The target is a heavy-metal-associated domain-containing protein from Mycetocola, and the sequence used here may be a single domain of it.

Target sequence: MGLKTTLLTITGMHNSFCVNKILREFEALDGVTAEVDLASGRARVLASEDTDQGALVTAVSNAGYSAAVVAI

The binder is an antibody Fv with this starting sequence: VH: QVQLVQSGAEVKKPGASVKVSCKASGYTFTDYDINWMRQAPGQGLEWMGWINIKYGMTKYADKFQGRVTFTLDTSISTAYMELSRLRSDDTAVYYCARNAEDSPALEYWGQGTLVTVSS VL: DVVMTQSPLSLPVTLGQPASISCRSSQSLLDSDGDDDLHWYLQKPGQSPQLLIYKASNRASGVPDRFSGSGSGTDFTLKISRVEAEDVGVYYCMQAFMSPYTFGQGTKLEIK

This is the structural model for those sequences.
């Protein structure tokens, strides 16, 4: 099973606690790792190819922020 | 009963380093962040930064960047703060605190550790 | 940095009377969830700070209902409806909206 990078734009982040909340929600998803950059408002999410991108957006929403998948 | 117990008072000379421990009990250590604050004698509170326990991620206040390091020993539920290149204005009581469940509010505080820096 | 300004800095109060402490921030503390990242602490003499109010208006566990918080955005108020002897100490507001987290100067409440 291969790994895939999904890029997200995230709005509403303003401090390190925001980043930590989002990372905790991503960690709750099986097999997901992420880097979140506060300054750019971007997340780089590594997950299996069969991971639903909607689940990634939902995870950000569960942390209290809005996300969109960056169109390639 | 959440409890944060800090290491004992320290006396240091300028240029030295100090490492303060903060041992947590009564909750799942990896589920929360530990924040560090200090309070100079007769002065107000100053935030130094935090460490996210689960991921080991740190944020330091710019004032302390390059001089402070937060580390962990999760096997004993303990957080550490090390401050280097000490100077007399680093004399303060140092506190650790755990955030609340759904807020960055500092719900539980350690008893404080006095660090005195004198020549 | 967000500057937190408390007033008054010294607050002598007669037992049983109300007290009010103001905290103003140099910018809005309202986050994307609609919560204000403004929190109040009491440091009793010789003790560590203890959380009184979080997110502007929510009492922390075990805090008597004579304590209340109000305000939003940049202007916040902590009220004590009837001051008791155990309320003596220094009150701090803290913003956690952005790094570095910052505290007000403190308000020393004393019984006169």
């Amino acid at each position: 099973m291969g790994l895939k990078t999904t890029l997200l734009t995230i709005t509403g982040m303003h401090n390190s606690f925001c980043v930590n909340k989002i990372l905790r929600e991503f960690e709750a998803l099986d097999g997901v790792t992420a880097e979140v950059d506060l300054a750019s408002g971007r997340a780089r999410v590594l997950a299996s190819e069969d991971t639903d991108q909607g689940a990634l957006v939902t995870a950000v929403s569960n942390a209290g922020y809005s996300a969109a998948v960056v169109a390639i | 009963q959440v409890q944060l117990v800090q290491s004992g008072a320290e006396v240091k000379k300028p240029g030295a380093s100090v490492k303060v421990s903060c041992k947590a009990s009564g909750y799942t250590f990896t589920d929360y962040d530990i924040n560090w604050m200090r309070q100079a004698p007769g002065q107000g509170l100053e935030w130094m930064g935090w460490i996210n326990i689960k991921y080991g991620m740190t944020k330091y206040a710019d004032k302390f960047q390059g001089r402070v390091t937060f580390t962990l020993d999760t096997s004993i539920s303990t957080a550490y703060m090390e401050l280097s290149r000490l100077r007399s204005d680093d004399t303060a009581v140092y506190y650790c605190a755990r955030n609340a469940e759904d807020s960055p509010a500092l719900e539980y505080w350690g008893q404080g550790t006095l660090v005195t820096v004198s020549s | 940095d967000v500057v937190m300004t408390q007033s008054p800095l010294s607050l002598p109060v007669t037992l049983g009377q109300p007290a009010s402490i103001s905290c103003r921030s140099s910018q809005s503390l309202l986050d994307s969830d609609g919560d204000d990242d403004l929190h109040w602490y009491l440091q009793k003499p010789g003790q560590s700070p203890q959380l009184l109010i979080y997110k502007a208006s929510n009492r922390a566990s075990g805090v008597p209902d004579r304590f209340s918080g109000s305000g939003s955005g940049t202007d916040f108020t902590l009220k004590i409806s009837r001051v008791e002897a155990e309320d003596v100490g220094v009150y701090y507001c803290m913003q956690a909206f952005m790094s570095p987290y910052t505290f007000g100067q403190g308000t020393k409440l004393e019984i006169k």

The site on the target combines helical residues S16, F17, N20, K21, L23, R24 and E27 with loop residues G12, H14, N15 and G64. Binder residues are marked HC (heavy chain) or LC (light chain) and are numbered sequentially along each chain, not by an antibody scheme. Residues without a chain label belong to the target. All structures and binding effects described here are computed predictions, and none has been measured.

Each design is compared with the reference, the best design so far. Initially that is the starting Fv, which cannot be placed on the target with confidence.

The first design combines HC D31A in CDR-H1, HC N99Q in CDR-H3, and LC F97L and LC Y101F in CDR-L3. No contacts can be assigned to the old residues. Predicted binding is reduced, and the starting Fv remains the reference. The variant has no reliable placement either, so contacts cannot explain the loss.

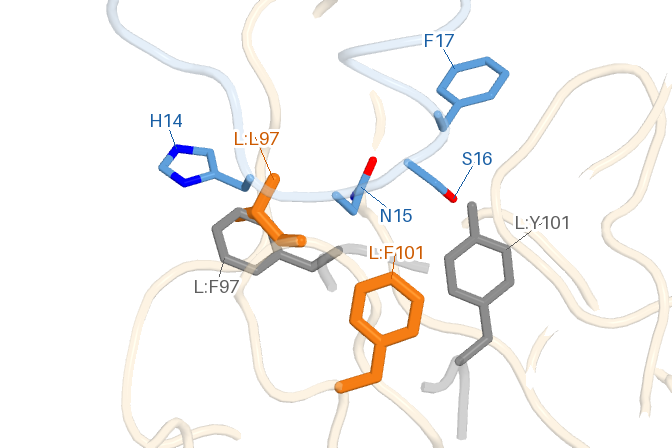
LC F97L and LC Y101F near target H14, N15, S16 and F17, with old side chains in gray, new ones in orange and target residues in blue. These views use one predicted model apiece and draw its polar contacts as dashes; the description keeps to bonds found in a majority of the models.

The next design introduces two aspartates, HC T30D in CDR-H1 and LC S99D in CDR-L3, again replacing residues with no assignable contacts. Predicted binding is improved, and both changes enter the reference. The Fv now takes a defined position. LC D99 rests against N15 and hydrogen-bonds to both the backbone and side chain of S16, while the HC D30 backbone bonds to R24. A carboxylate is a good acceptor for a backbone NH and a serine hydroxyl, which suggests an anchoring role for LC D99, though this design alone cannot separate the two changes.

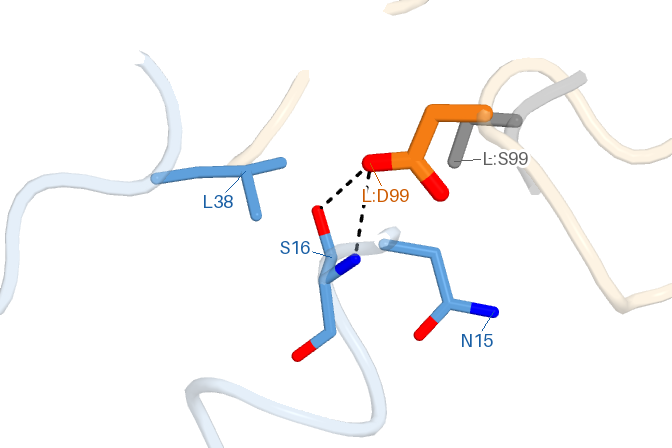
LC S99D with target N15, S16 and L38.

HC Y32W, HC D33L, LC D37I and LC D99L are then made together. In CDR-H1, HC Y32 grazes R24, and HC D33 forms a hydrogen bond with N20 and a salt bridge with R24. LC D37 in CDR-L1 lightly touches H14, and LC D99 holds N15 and S16. The result is greatly reduced predicted binding, and the changes are dropped. No dependable pose remains. Hydrophobic side chains cannot replace the polar bonds of the aspartates, a likely cause, although no single change can be blamed.

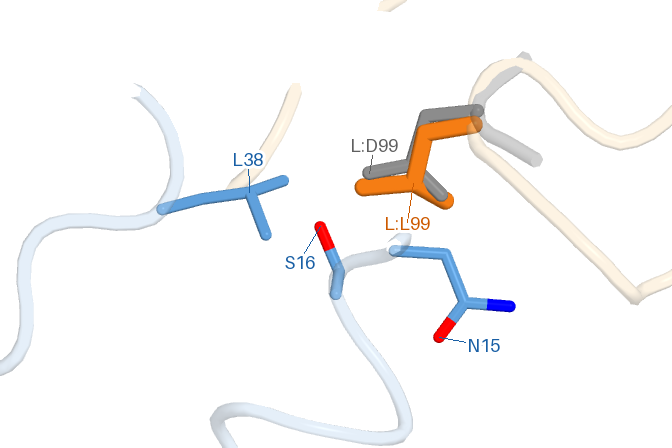
LC D99L, laid onto the reference pose, with target N15, S16 and L38.

Another design carries HC D33Q, HC S103V, LC D37H and LC F97D. HC D33 is the partner of N20 and R24, while HC S103 in CDR-H3 and LC D37 only brush F17 and H14, respectively. LC F97 lies against H14 and bonds through its backbone to H14 and N15. Predicted binding is reduced, so the reference stands. The placement becomes uncertain. Neutral glutamine cannot keep the salt bridge to R24, which may contribute alongside the other changes.

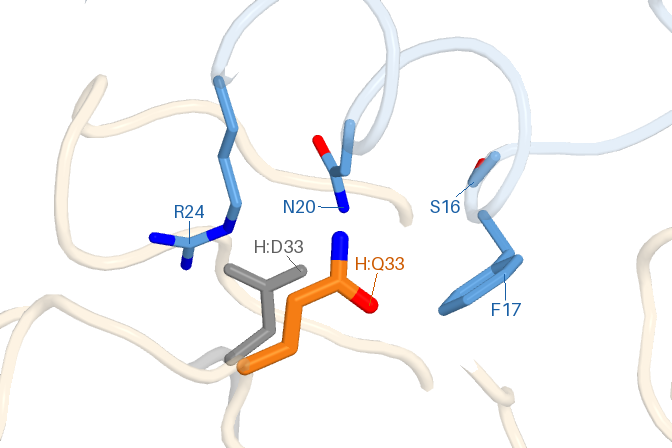
HC D33Q, laid onto the reference pose, with target S16, F17, N20 and R24.

LC F97N, on its own, swaps the ring lying against H14 for a small amide. Predicted binding is essentially unchanged, and the reference keeps phenylalanine. The asparagine touches H14, hydrogen-bonds to it and retains the backbone bond to N15. Elsewhere, LC D33 gains a salt bridge with K21 and LC M98 meets H14. The ring appears dispensable, perhaps because these new contacts make up for it.

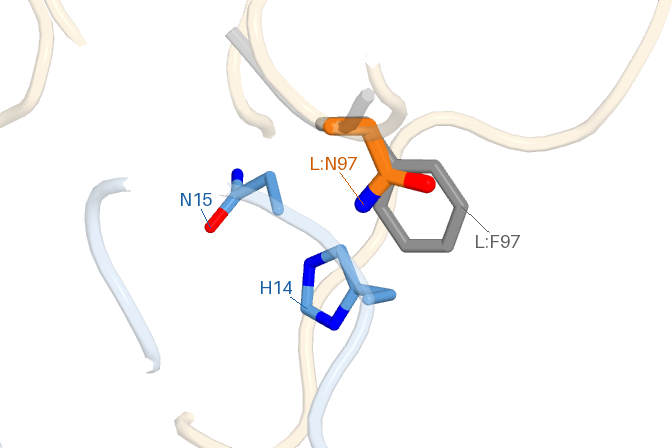
LC F97N beside target H14 and N15.

LC D99G removes the side chain that engages N15 and S16. This reduces predicted binding and is not kept. The Fv no longer settles into a clear position. Since nothing else changes, the loss probably reflects the missing carboxylate bonds, and glycine may also loosen the loop.

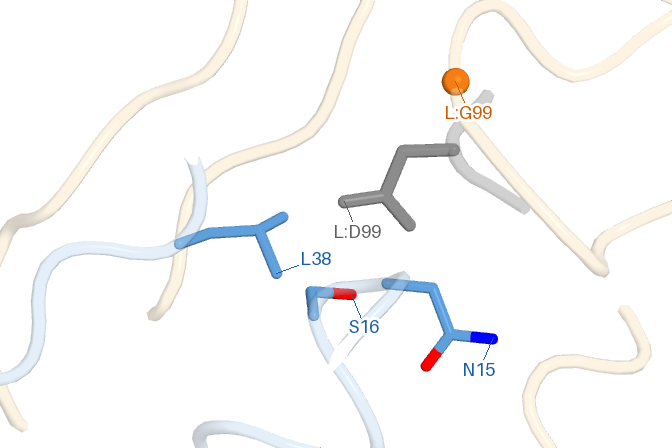
LC D99G with target N15, S16 and L38.

In CDR-H3, HC S103I replaces a serine that just reaches F17. Predicted binding is improved, and this design becomes the reference. The isoleucine also makes only a glancing contact with F17, so the contacts do not account for the gain. A nonpolar side chain may simply be a better neighbor for the phenyl ring.

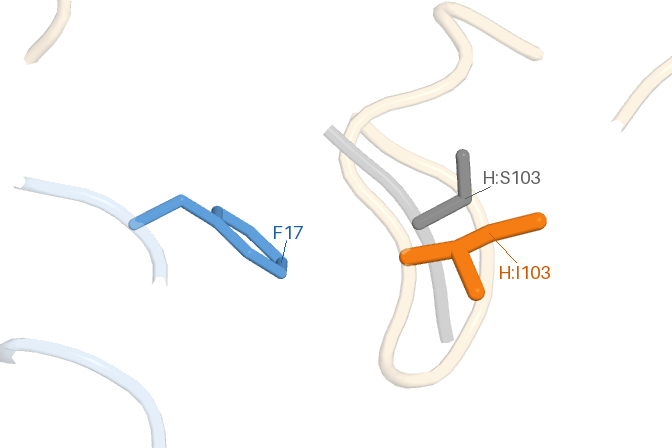
HC S103I next to target F17.

At the same position, HC I103D exchanges that lightly touching isoleucine for a charged residue. With it, predicted binding is reduced, and isoleucine stays. The aspartate still skims F17, but HC K59 loses its contact with S16 and LC D99 loses its bond to the S16 backbone. A charge beside the ring may shift the Fv enough to weaken its hold there.

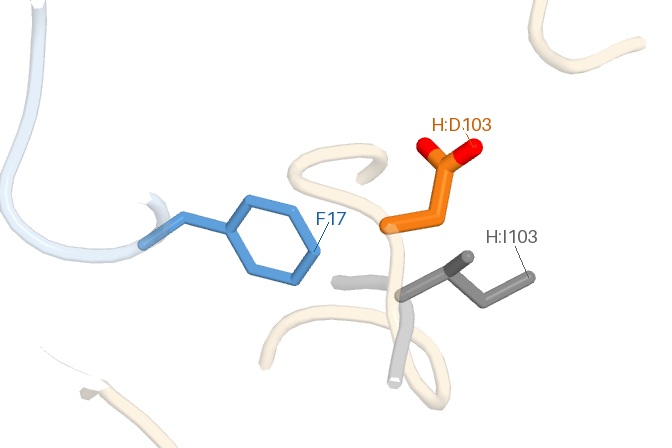
HC I103D next to target F17.

The following design joins HC Y32N, HC W50T, HC I103W and LC F97E. In the current reference, the HC Y32 backbone bonds to R24, and HC W50 in CDR-H2 covers S16 and N20 while hydrogen-bonding to S16. HC I103 borders F17, and LC F97 engages H14 and N15. Predicted binding is sharply reduced, and nothing is carried forward. The complex has no trustworthy arrangement. Threonine is unlikely to fill the space left by HC W50, but the other changes could matter as much.

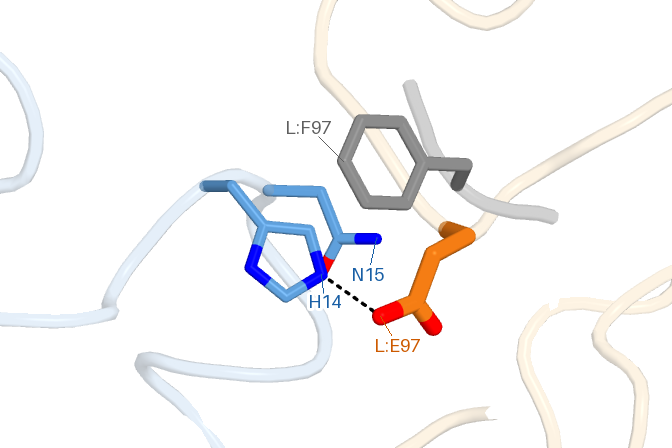
LC F97E beside target H14 and N15.

HC Y55K is paired with HC N99D. The tyrosine, in CDR-H2, sits against L23 and E27 and hydrogen-bonds to their backbones, whereas the asparagine hardly reaches F17. The pair gives reduced predicted binding and is set aside. HC K55 keeps contact only with E27, and HC D99 grazes F17 and R24 without forming a salt bridge. Losing the L23 contact and the backbone bonds is a plausible cause, though neither change is isolated.

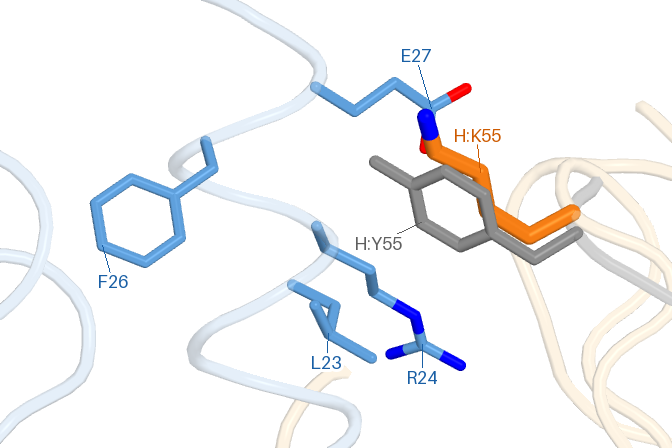
HC Y55K with target L23, R24, F26 and E27.

HC Y55K is next combined with HC D33Y, altering both the tyrosine on L23 and E27 and the aspartate bonded to N20 and R24. Predicted binding is reduced, leaving the reference as it is. HC K55 now makes a salt bridge with E27, and HC Y33 lies against F17 and N20. HC D102 also pairs with R24, LC D31 meets H14, and LC S32 bonds to the G64 backbone. However, R24 loses its bonds to the backbones of HC D30, HC D31 and HC Y32, along with its original salt bridge. The new contacts apparently do not repay the loss of that network and of the L23 contact.

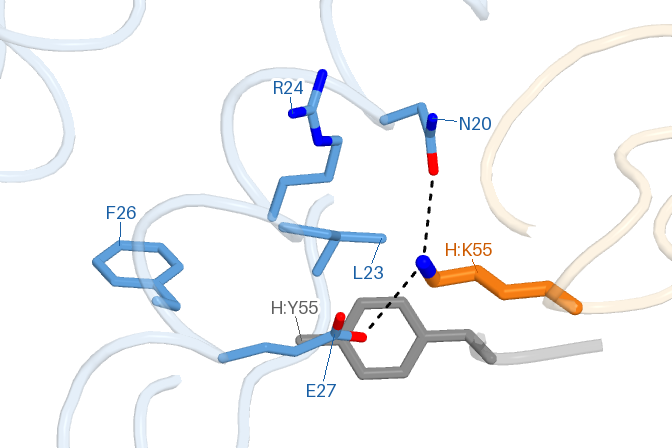
HC Y55K with target N20, L23, R24, F26 and E27.

LC D99L is now tested alone, replacing the aspartate that touches N15 and S16 and bonds to the latter. Predicted binding is greatly reduced, and the aspartate is retained. The variant cannot be reliably positioned. Leucine has a similar branched shape but no side-chain acceptor, which suggests that filling the space is not enough.

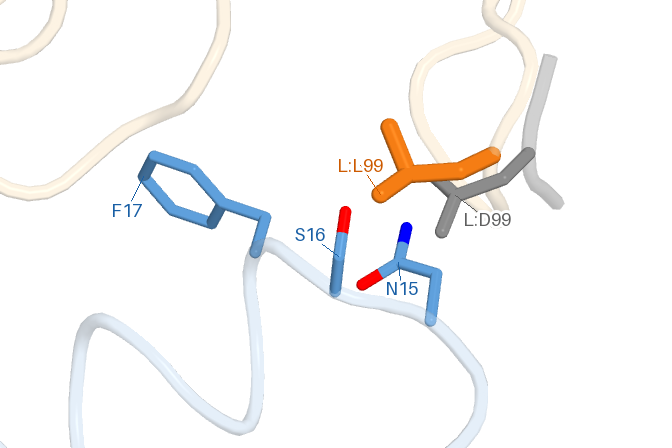
LC D99L, laid onto the reference pose, with target N15, S16 and F17.

A further design makes the changes HC D31E, HC N52I, LC S32N and LC F97L. HC D31 bonds to R24 through its backbone, and HC N52 in CDR-H2 contacts and hydrogen-bonds to N20. LC S32 in CDR-L1 skims G12, and LC F97 sits at H14 and N15. Here predicted binding is strongly reduced, and the set is discarded. No clear pose emerges. Isoleucine cannot reproduce the amide's bond to N20, which is one possible cause among the four changes.

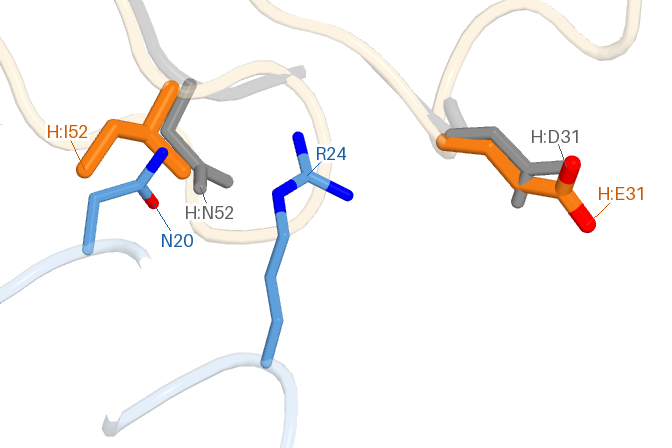
HC N52I and HC D31E, laid onto the reference pose, with target N20 and R24.

Three CDR-H2 changes, HC I53P, HC Y55M and HC M57I, come together with HC I103D. HC I53 has no steady target contact, HC Y55 engages L23 and E27, HC M57 leans on L23, and HC I103 brushes F17. Predicted binding is greatly improved, and all four changes pass into the reference.

HC M55 lies against L23 and E27 without the tyrosine's hydrogen bonds. The other new residues make only light contacts: HC P53 with R24, HC I57 with N20 and L23, and HC D103 with F17. HC N52 gains a hydrogen bond to R24. Proline may stiffen the loop in a useful shape while flexible methionine adapts to the helix. Because HC I103D alone reduces predicted binding, the gain probably comes from CDR-H2, but it cannot be assigned to one change.

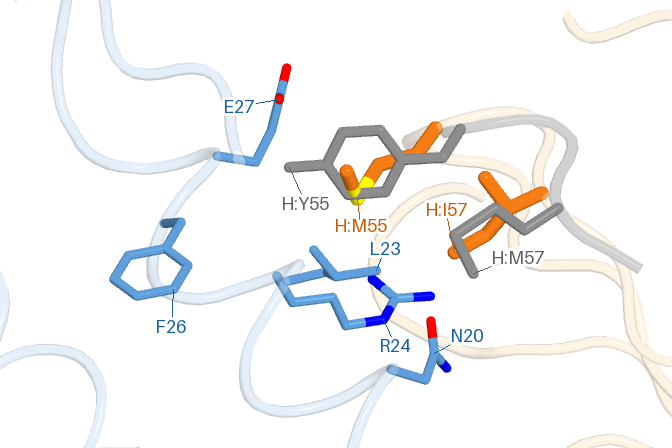
HC Y55M and HC M57I with target N20, L23, R24, F26 and E27.

The next design combines HC M55Y, HC D103T, LC D33G and LC D99S. HC M55 covers L23 and E27, HC D103 borders F17, LC D33 in CDR-L1 just reaches G64, and LC D99 holds N15 and S16. Predicted binding is heavily reduced, and the reference stays. With no reliable placement, new contacts cannot be read. The loss of LC D99 is a natural suspect, given the glycine and leucine results.

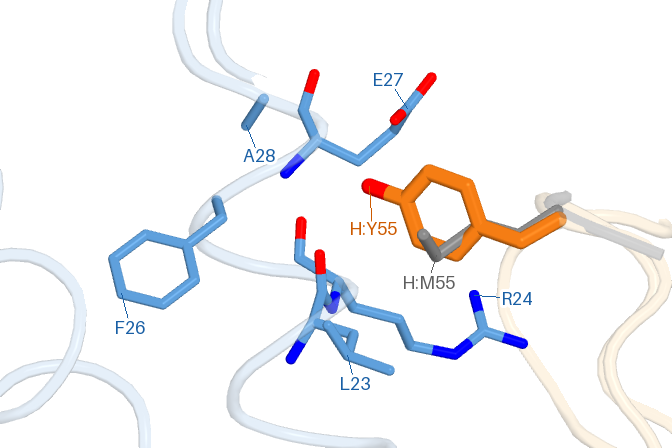
HC M55Y, laid onto the reference pose, with target L23, R24, F26, E27 and A28.

LC D99S by itself restores the starting serine in place of the aspartate at N15 and S16. It greatly reduces predicted binding and is not adopted. The defined pose disappears, so this change alone could account for the preceding result. Serine is polar, but it is shorter and uncharged, and probably cannot engage both the backbone and hydroxyl of S16.

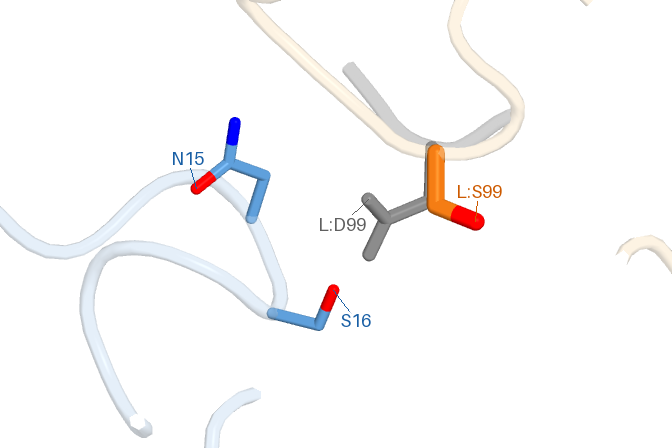
LC D99S, laid onto the reference pose, with target N15 and S16.

The best design overall carries HC T30D, HC I53P, HC Y55M, HC M57I, HC S103D and LC S99D. Its predicted binding is greatly improved over the start, and its interface is modelled with confidence.

Final sequence: VH: QVQLVQSGAEVKKPGASVKVSCKASGYTFDDYDINWMRQAPGQGLEWMGWINPKMGITKYADKFQGRVTFTLDTSISTAYMELSRLRSDDTAVYYCARNAEDDPALEYWGQGTLVTVSS VL: DVVMTQSPLSLPVTLGQPASISCRSSQSLLDSDGDDDLHWYLQKPGQSPQLLIYKASNRASGVPDRFSGSGSGTDFTLKISRVEAEDVGVYYCMQAFMDPYTFGQGTKLEIK

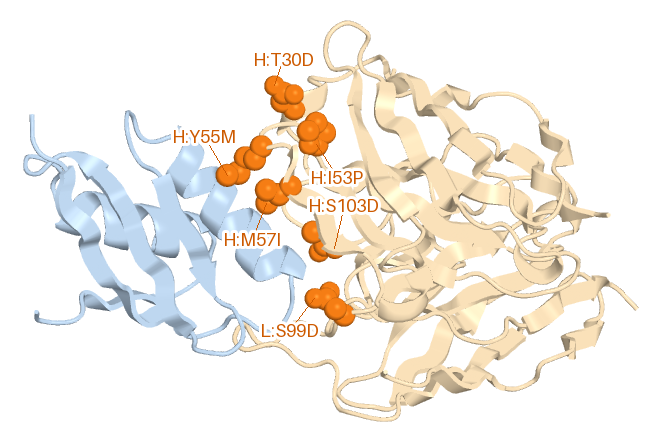
The whole final complex, with the target in pale blue, the binder in pale orange and side chains that differ from the start as orange spheres.

Against this target, the predictions most clearly favor an aspartate at LC 99 to hold N15 and S16, supported by the ring of HC W50, by HC K59 and by the backbones of LC A96 and LC F97. They also favor a polar network around N20 and R24, made of a carboxylate at HC 33, an amide at HC 52 and the backbone of HC 30 to 32. The evidence for these heavy-chain residues comes from contacts and combined changes only.

At L23 and E27, the favored arrangement is methionine at HC 55 together with proline at HC 53 and isoleucine at HC 57. HC P104 rests against F17. Beside it, HC 103 prefers isoleucine in single changes, although aspartate is tolerated with the altered CDR-H2. LC 97 accepts either phenylalanine or asparagine against H14. The predictions argue against glycine, leucine or serine at LC 99, and against combinations that put lysine at HC 55 or give up HC D33, HC W50 or HC N52, even when new salt bridges appear elsewhere.